# Designing a nanobody against a Psychroserpens T9SS sorting domain

The surface at issue consists of several β-strands and an adjoining loop, with a mixture of nonpolar and charged side chains. It belongs to a T9SS type A sorting domain-containing protein from Psychroserpens, and the sequence used may be just one domain of that protein. All structures and effects on binding described here are inferred by computation, and none has been observed experimentally.

Target sequence: MTYNGLINLLTLNSPRPIDTIEVFNMLGQRIIGVDSQNTIQNIDMSNVQSGAYIVMVSIGDQTKAIRVIKQ

Starting nanobody: QVQLQESGGGLVQAGSSLRLACAATGSFYNVLWMGWYRQAPGKQRGMVAIIYSDGGINYADSVKGRFTISRDNAKNTVYLQMNSLKPEDTATYYCHALNSEDDINSDLYYAYWGQGTQVTVSS

Predicted complex (target, then binder):
Amino acid sequence: MTYNGLINLLTLNSPRPIDTIEVFNMLGQRIIGVDSQNTIQNIDMSNVQSGAYIVMVSIGDQTKAIRVIKQ
Amino acid sequence: QVQLQESGGGLVQAGSSLRLACAATGSFYNVLWMGWYRQAPGKQRGMVAIIYSDGGINYADSVKGRFTISRDNAKNTVYLQMNSLKPEDTATYYCHALNSEDDINSDLYYAYWGQGTQVTVSS
């Protein structure tokens, strides 16, 4: 699973269709939640303050997370 | 792999206290945070309290002053002391851990969730 952290757009790429994506700030608060059925999913980050975030990606019964930087 | 086991939920009257415990077993390489989230019917799962690996703590505004999170670092167990319970605290409480099972990539974590324990507060 890979990501591209553009200023206003987060792009997630997965070999299998993504079920859900959740973005958490470093205080543990969920700021974005998206249901998906796509292997490539864009997330609009234009209203998100610059900083570090945790992106949780659920596929089936697995949930992985990646630390990303919004610039 | 990590397993999370919650205990301590129940049905209580408003003003009562409960103490939740979450025992974590498995391999922990890099823990970012552990803690508690809750979900009431028809609502999204929301943060209640988290404790970071350095001991820093963050609470949801709605529980500050009433709930206390603590951790036994030797056992990877977190506790949530819930005092002055209100009907609006009624929810399924989920233990949560964000940590790495793998020491190769410091930006890759796994999110673990327990099966949840029900807390019901009657007025």

Each round changes the best design so far, called the reference, and is compared with it. Numbering is sequential along each chain, without an antibody scheme. Target residues are always marked as such, and all others belong to the nanobody, whose three variable loops are CDR1, CDR2 and CDR3. The model cannot place the starting nanobody reliably on the target.

## Round 1: aspartate 107 to serine, leucine 108 to phenylalanine, alanine 111 to leucine

These CDR3 changes remove a charge and enlarge two nonpolar side chains, none with known contacts. The variant is predicted to bind worse, so the starting design stays. Neither has a reliable placement, leaving the difference unexplained.

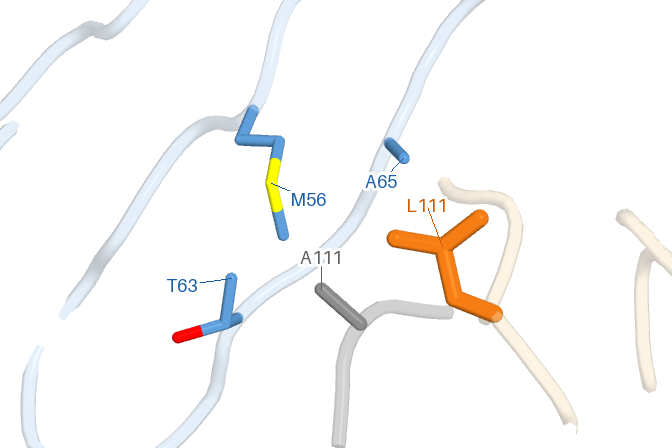
Alanine 111 to leucine near target Met56, Thr63 and Ala65, with the old side chain gray, the new one orange and target residues blue. Throughout, dashed lines are the polar contacts of just the one model drawn; the text follows the consensus of the predictions, so the two can differ.

## Round 2: leucine 32 to tyrosine, tyrosine 109 to phenylalanine, tyrosine 110 to aspartate

One change falls in CDR1 and two in CDR3, again without contacts to go by. The modelled interface improves, and all three enter the reference.

A defined complex now emerges. Tyr32 rests against target Met26. Phe109 lies on target Ala65 and shares a backbone hydrogen bond with it, while Asp110 packs against target Lys64 and forms a salt bridge. Nonpolar contact and charge pairing may both help, but their contributions cannot be separated.

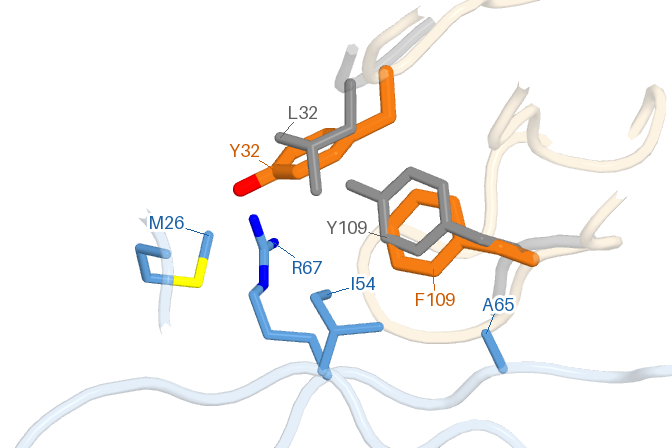
Tyrosine 109 to phenylalanine and leucine 32 to tyrosine, with target Met26, Ile54, Ala65 and Arg67.

## Round 3: tyrosine 52 to tryptophan

In CDR2, Tyr52 hydrogen-bonds to the backbone of target Met26. With tryptophan the nanobody is less likely to bind, by the model, and Tyr52 stays. The placement becomes uncertain, perhaps because the larger ring lacks the hydroxyl suited to that bond.

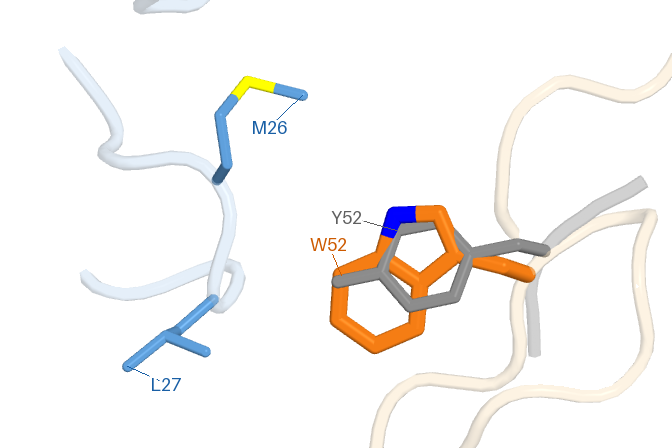
Tyrosine 52 to tryptophan beside target Met26 and Leu27.

## Round 4: tyrosine 32 to aspartate, aspartate 107 to tyrosine

Tyr32 covers target Met26, while Asp107 holds target Arg67 through packing, a salt bridge and a backbone hydrogen bond. Predicted binding is far worse, and both changes are discarded. No dependable complex remains. Putting a charge beside methionine and taking one away from arginine could each be costly.

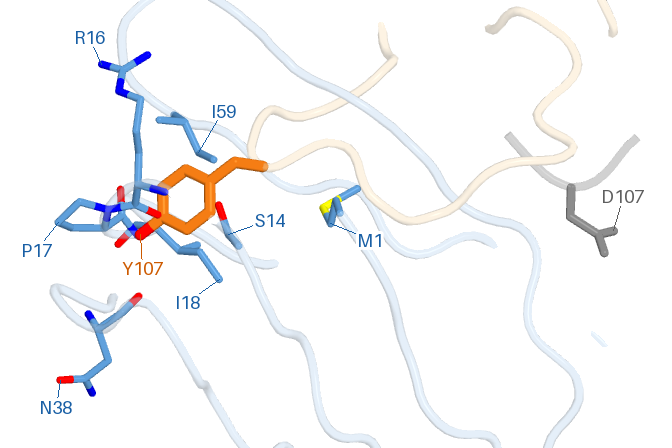
Aspartate 107 to tyrosine, overlaid on the earlier design's pose, with target residues including Arg16, Pro17 and Ile18.

## Round 5: asparagine 58 to aspartate, phenylalanine 109 to isoleucine

Asn58 in CDR2 touches target Leu27 and hydrogen-bonds to its backbone, and Phe109 sits on target Ala65. The modelled interface deteriorates sharply, leaving the reference unchanged. The variant has no trustworthy placement. Aspartate lacks asparagine's hydrogen-bond donor and isoleucine lacks a flat ring, so either loss might be responsible.

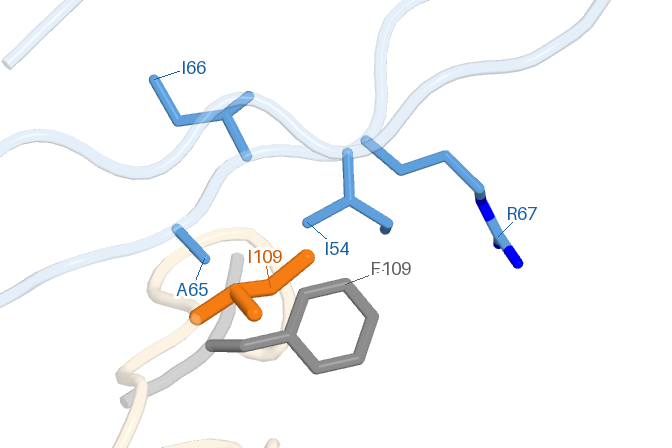
Phenylalanine 109 to isoleucine, overlaid on the earlier design's pose, with target Ile54, Ala65, Ile66 and Arg67.

## Round 6: tyrosine 52 to isoleucine, asparagine 58 to isoleucine

These two CDR2 residues hydrogen-bond to the target loop's backbone, at Met26 and Leu27 respectively. The pair of changes is predicted to bind worse and is dropped. The model loses confidence in the complex, plausibly because isoleucine side chains cannot supply either bond, however well they match their greasy neighbours.

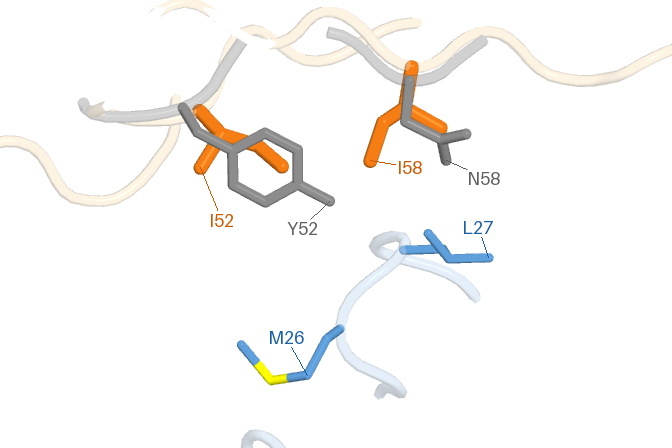
Asparagine 58 to isoleucine and tyrosine 52 to isoleucine, beside target Met26 and Leu27.

## Round 7: aspartate 107 to glutamate

This change lengthens the salt-bridge partner of target Arg67 by one carbon while preserving its charge. By the model, binding becomes less likely, so aspartate stays. Glu107 keeps the backbone hydrogen bond but loses both the salt bridge and the packing. The position of the charge therefore appears to matter.

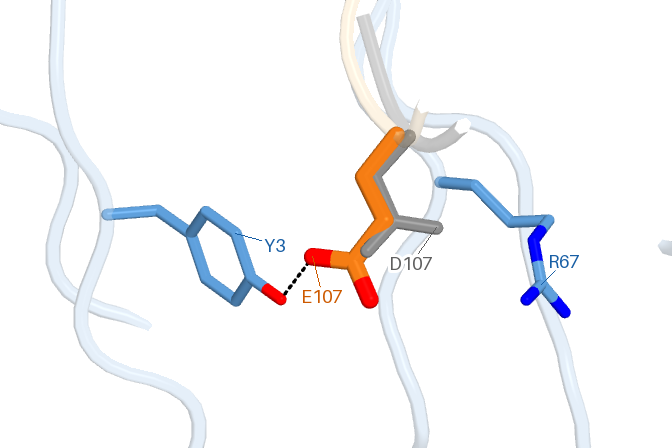
Aspartate 107 to glutamate with target Tyr3 and Arg67.

## Round 8: phenylalanine 109 to leucine

The ring lying on target Ala65 gives way to a smaller, branched side chain. This single change is predicted to bind far worse and is rejected. The nanobody can no longer be placed reliably, suggesting that hydrophobicity alone does not replace the ring's breadth and shape.

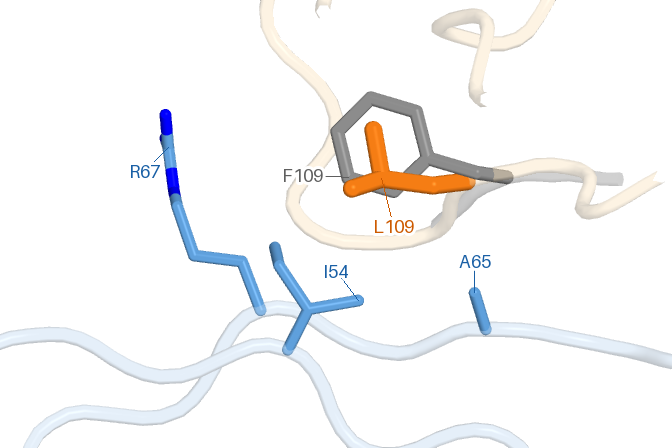
Phenylalanine 109 to leucine with target Ile54, Ala65 and Arg67.

## Round 9: serine 100 to tyrosine

Ser100 lies in CDR3 and has no persistent contact with the target. With tyrosine here the modelled interface improves, and the variant becomes the reference.

Tyr100 makes no lasting contact either. Elsewhere, however, Leu108 now packs against target Ile66, and Phe109 gains target Ile54 and Ile66. The benefit may be indirect, with tyrosine favoring a CDR3 shape that seats these residues more closely.

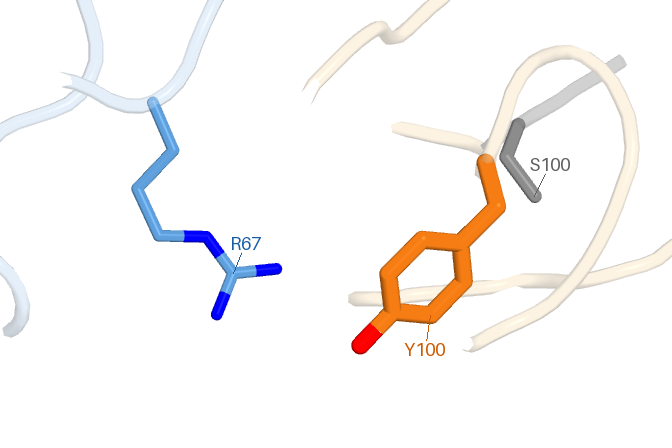
Serine 100 to tyrosine with target Arg67.

## Round 10: aspartate 107 to isoleucine

Here the acid paired with target Arg67 becomes nonpolar. The design is less likely to bind, by the model, and is set aside. As with glutamate, the backbone hydrogen bond survives while the salt bridge and packing vanish, pointing again to aspartate's side chain.

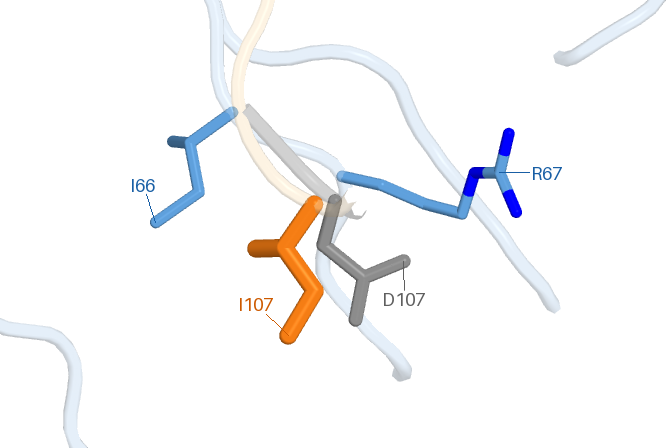
Aspartate 107 to isoleucine with target Ile66 and Arg67.

## Round 11: tyrosine 32 to threonine, aspartate 107 to histidine, alanine 111 to valine

Tyr32 touches target Met26, and Asp107 pairs with target Arg67. Ala111, in CDR3, packs against target Thr63 and shares a backbone hydrogen bond with it. The modelled interface deteriorates severely, and none of the changes is kept. No credible placement remains. Losing the acid is a likely contributor, but the other two effects are unresolved.

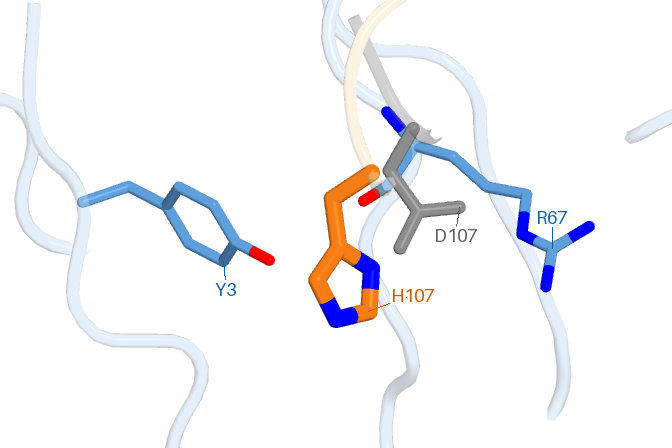
Aspartate 107 to histidine with target Tyr3 and Arg67.

## Round 12: asparagine 58 to leucine, phenylalanine 109 to leucine

Asn58 bonds to the backbone of target Leu27, and Phe109 now spans target Ile54, Ala65, Ile66 and Arg67. The double leucine variant is predicted to bind much worse and is discarded. Its position on the target is uncertain. Leu109 alone had a similar effect in round 8, so little is learned about position 58.

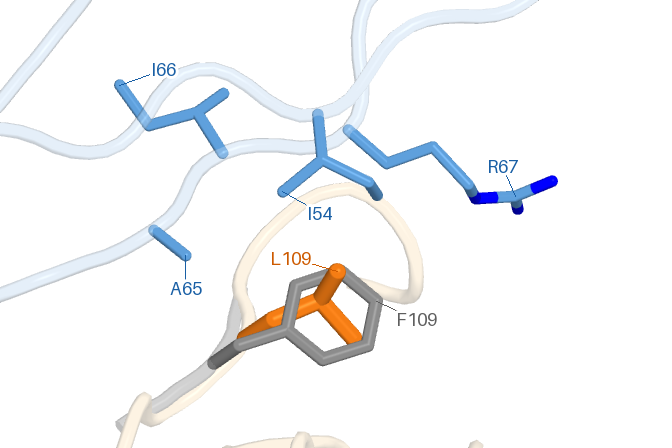
Phenylalanine 109 to leucine with target Ile54, Ala65, Ile66 and Arg67.

## Round 13: phenylalanine 109 to valine

Valine is offered to the same four target residues that the ring covers. Binding becomes far less likely, by the model, and Phe109 remains. No reliable complex forms. Although valine generally suits β-strands, it is probably too short to span this patch.

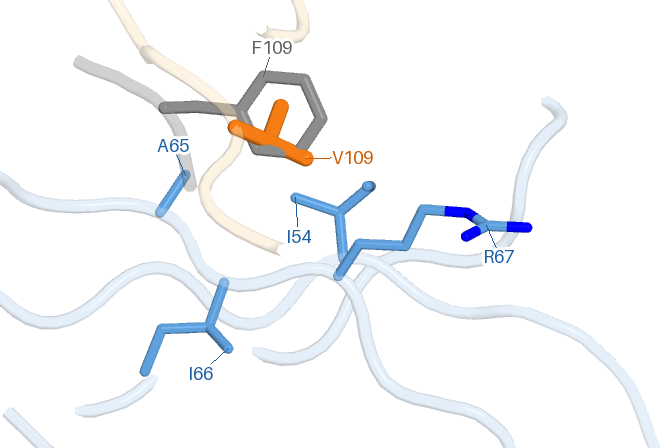
Phenylalanine 109 to valine with target Ile54, Ala65, Ile66 and Arg67.

## Round 14: tryptophan 33 to phenylalanine, tyrosine 100 to aspartate

Trp33 in CDR1 lies against target Met26 and Gly28, whereas Tyr100 has no regular partner. The modelled interface deteriorates greatly, so both original residues stay. The placement is again unreliable. A smaller ring may cover the target loop less well, or aspartate may undo tyrosine's indirect benefit.

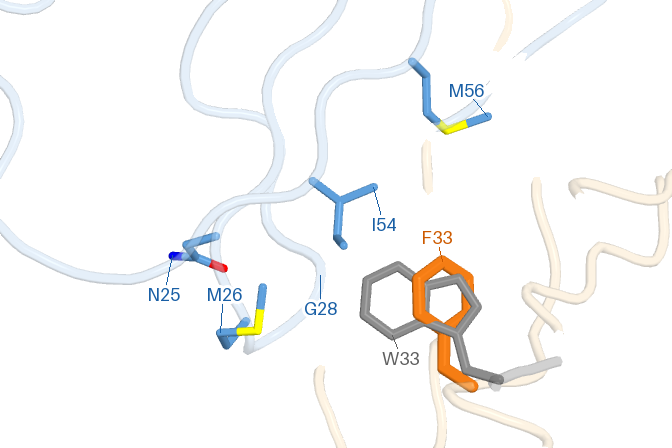
Tryptophan 33 to phenylalanine with target Asn25, Met26, Gly28, Ile54 and Met56.

## Round 15: isoleucine 104 to tyrosine, serine 106 to proline

Neither of these CDR3 residues consistently touches the target. The variant is predicted to bind better, and both changes pass into the reference.

Tyr104 has no stable contact, but the backbone of Pro106 hydrogen-bonds to target Arg67. Meanwhile Phe109 loses contact with target Ile66. Proline restricts backbone motion and may steady the approach to Asp107, although neither change is tested alone.

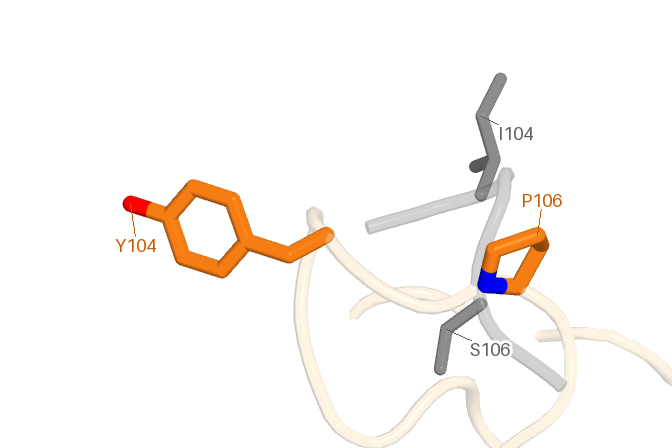
Serine 106 to proline and isoleucine 104 to tyrosine, with no target residue near enough to draw.

## Round 16: leucine 98 to glycine, phenylalanine 109 to valine

Both CDR3 residues pack against target Ile54, and Phe109 also covers target Ala65 and Arg67. Predicted binding is much worse, and the reference stands. The model finds no convincing complex. Both changes strip away nonpolar surface, but Val109 alone could account for the result.

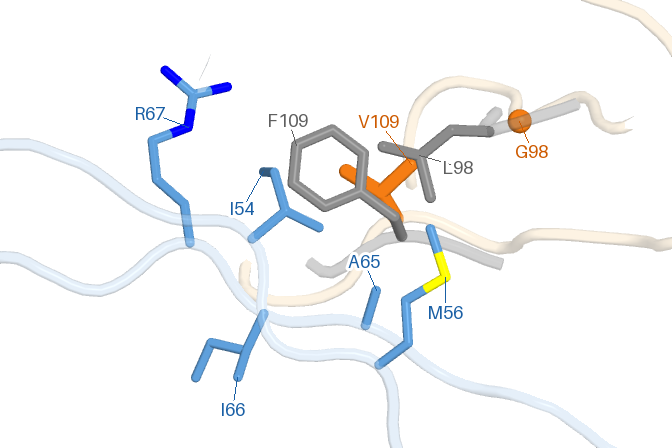
Phenylalanine 109 to valine and leucine 98 to glycine, overlaid on the earlier design's pose, with target Ile54, Met56, Ala65, Ile66 and Arg67.

## Round 17: tyrosine 52 to tryptophan, asparagine 99 to glutamine, glutamate 101 to valine

Tyr52 bonds to the backbone of target Met26. In CDR3, Asn99 has no consistent contact, and Glu101 forms a salt bridge with target Lys64. The modelled interface deteriorates steeply, and the changes are dropped.

Trp52 packs against target Met26 without the hydrogen bond, while Gln99 and Val101 make no lasting contact. Trp33 loses target Met26, and Trp113 gains target Met56. The added packing seemingly fails to repay the two lost polar interactions.

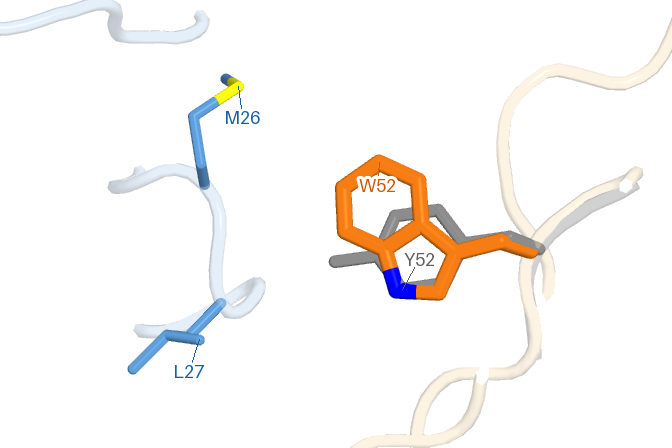
Tyrosine 52 to tryptophan beside target Met26 and Leu27.

## Round 18: isoleucine 50 to valine, tyrosine 100 to glutamine, aspartate 107 to serine

Ile50 in CDR2 grazes target Leu27 and Gly28. Tyr100 now brushes target Arg67, which Asp107 engages closely. This variant is far less likely to bind, by the model, and is not kept.

Val50 grazes only target Leu27, Gln100 has no steady partner, and Ser107 retains just its backbone bond. Tyr52 shifts its hydrogen bond to target Leu27, and Trp33 gains target Phe24 and Ile54. Asn58 no longer packs against target Leu27, nor Phe109 against target Arg67. The missing salt bridge probably contributes, though the rearrangement is widespread.

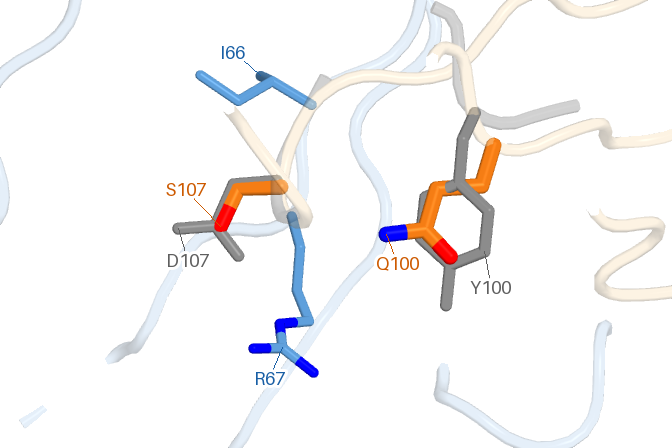
Aspartate 107 to serine and tyrosine 100 to glutamine, with target Ile66 and Arg67.

## Round 19: phenylalanine 109 to valine, aspartate 110 to serine

Phe109 covers target Ile54, Ala65 and Arg67, and Asp110 pairs with target Lys64. The design is predicted to bind far worse, so the reference is retained. No secure placement is found. Since Val109 does comparable harm alone, the value of Asp110's salt bridge remains open.

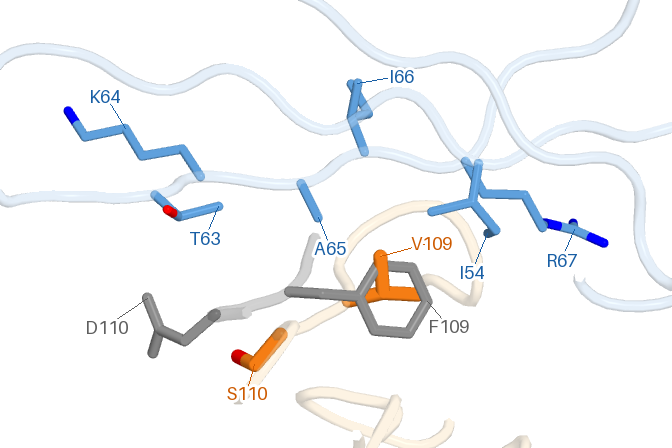
Phenylalanine 109 to valine and aspartate 110 to serine, with target Ile54 and Thr63 through Arg67.

## The resulting design

The best design is that of round 15, carrying Tyr32, Tyr100, Tyr104, Pro106, Phe109 and Asp110. It is predicted to bind far better than the start, though confidence in its interface is only moderate.

Final nanobody: QVQLQESGGGLVQAGSSLRLACAATGSFYNVYWMGWYRQAPGKQRGMVAIIYSDGGINYADSVKGRFTISRDNAKNTVYLQMNSLKPEDTATYYCHALNYEDDYNPDLFDAYWGQGTQVTVSS

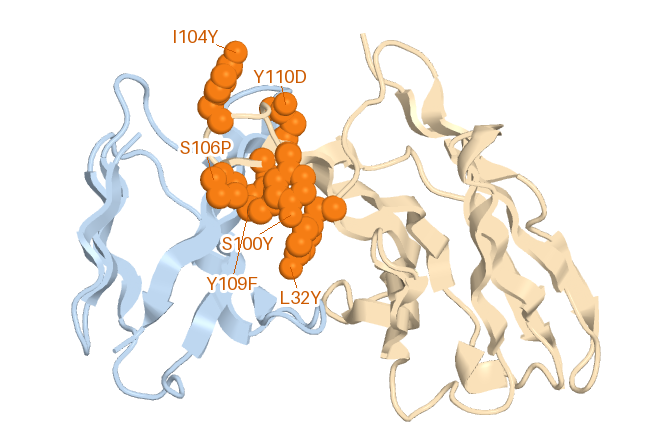
The whole final complex, with the target pale blue, the nanobody pale orange and side chains differing from the start as orange spheres.

## What this target wants from a binder

The predictions favor a CDR3 that runs along the target strand from Thr63 to Arg67, making backbone hydrogen bonds through positions 107, 109 and 111. The clearest preferences are phenylalanine at 109, over target Ile54 and Ala65, and aspartate at 107, facing target Arg67. Tyrosine at 100 appears to help indirectly, and Pro106 is favored together with Tyr104.

Less directly tested are the acids Glu101 and Asp110 at target Lys64, and the packing of His96, Leu98 and Leu108 against target Met56, Ile54 and Ile66 respectively. At the target loop, the model supports aromatic cover from Tyr32 and Trp33, a hydrogen-bonding tyrosine at 52 and asparagine at 58. The framework adds contacts that are never varied: Tyr37 with target Phe24 and Gly28, Gln44 with target Arg30, Arg45 with target Glu22, and Met47 with target Gly28 and Gln29.

The predictions argue against smaller aliphatic side chains at 109, against lengthening or neutralizing the acid at 107, and against trading polar contacts at the target loop for nonpolar bulk.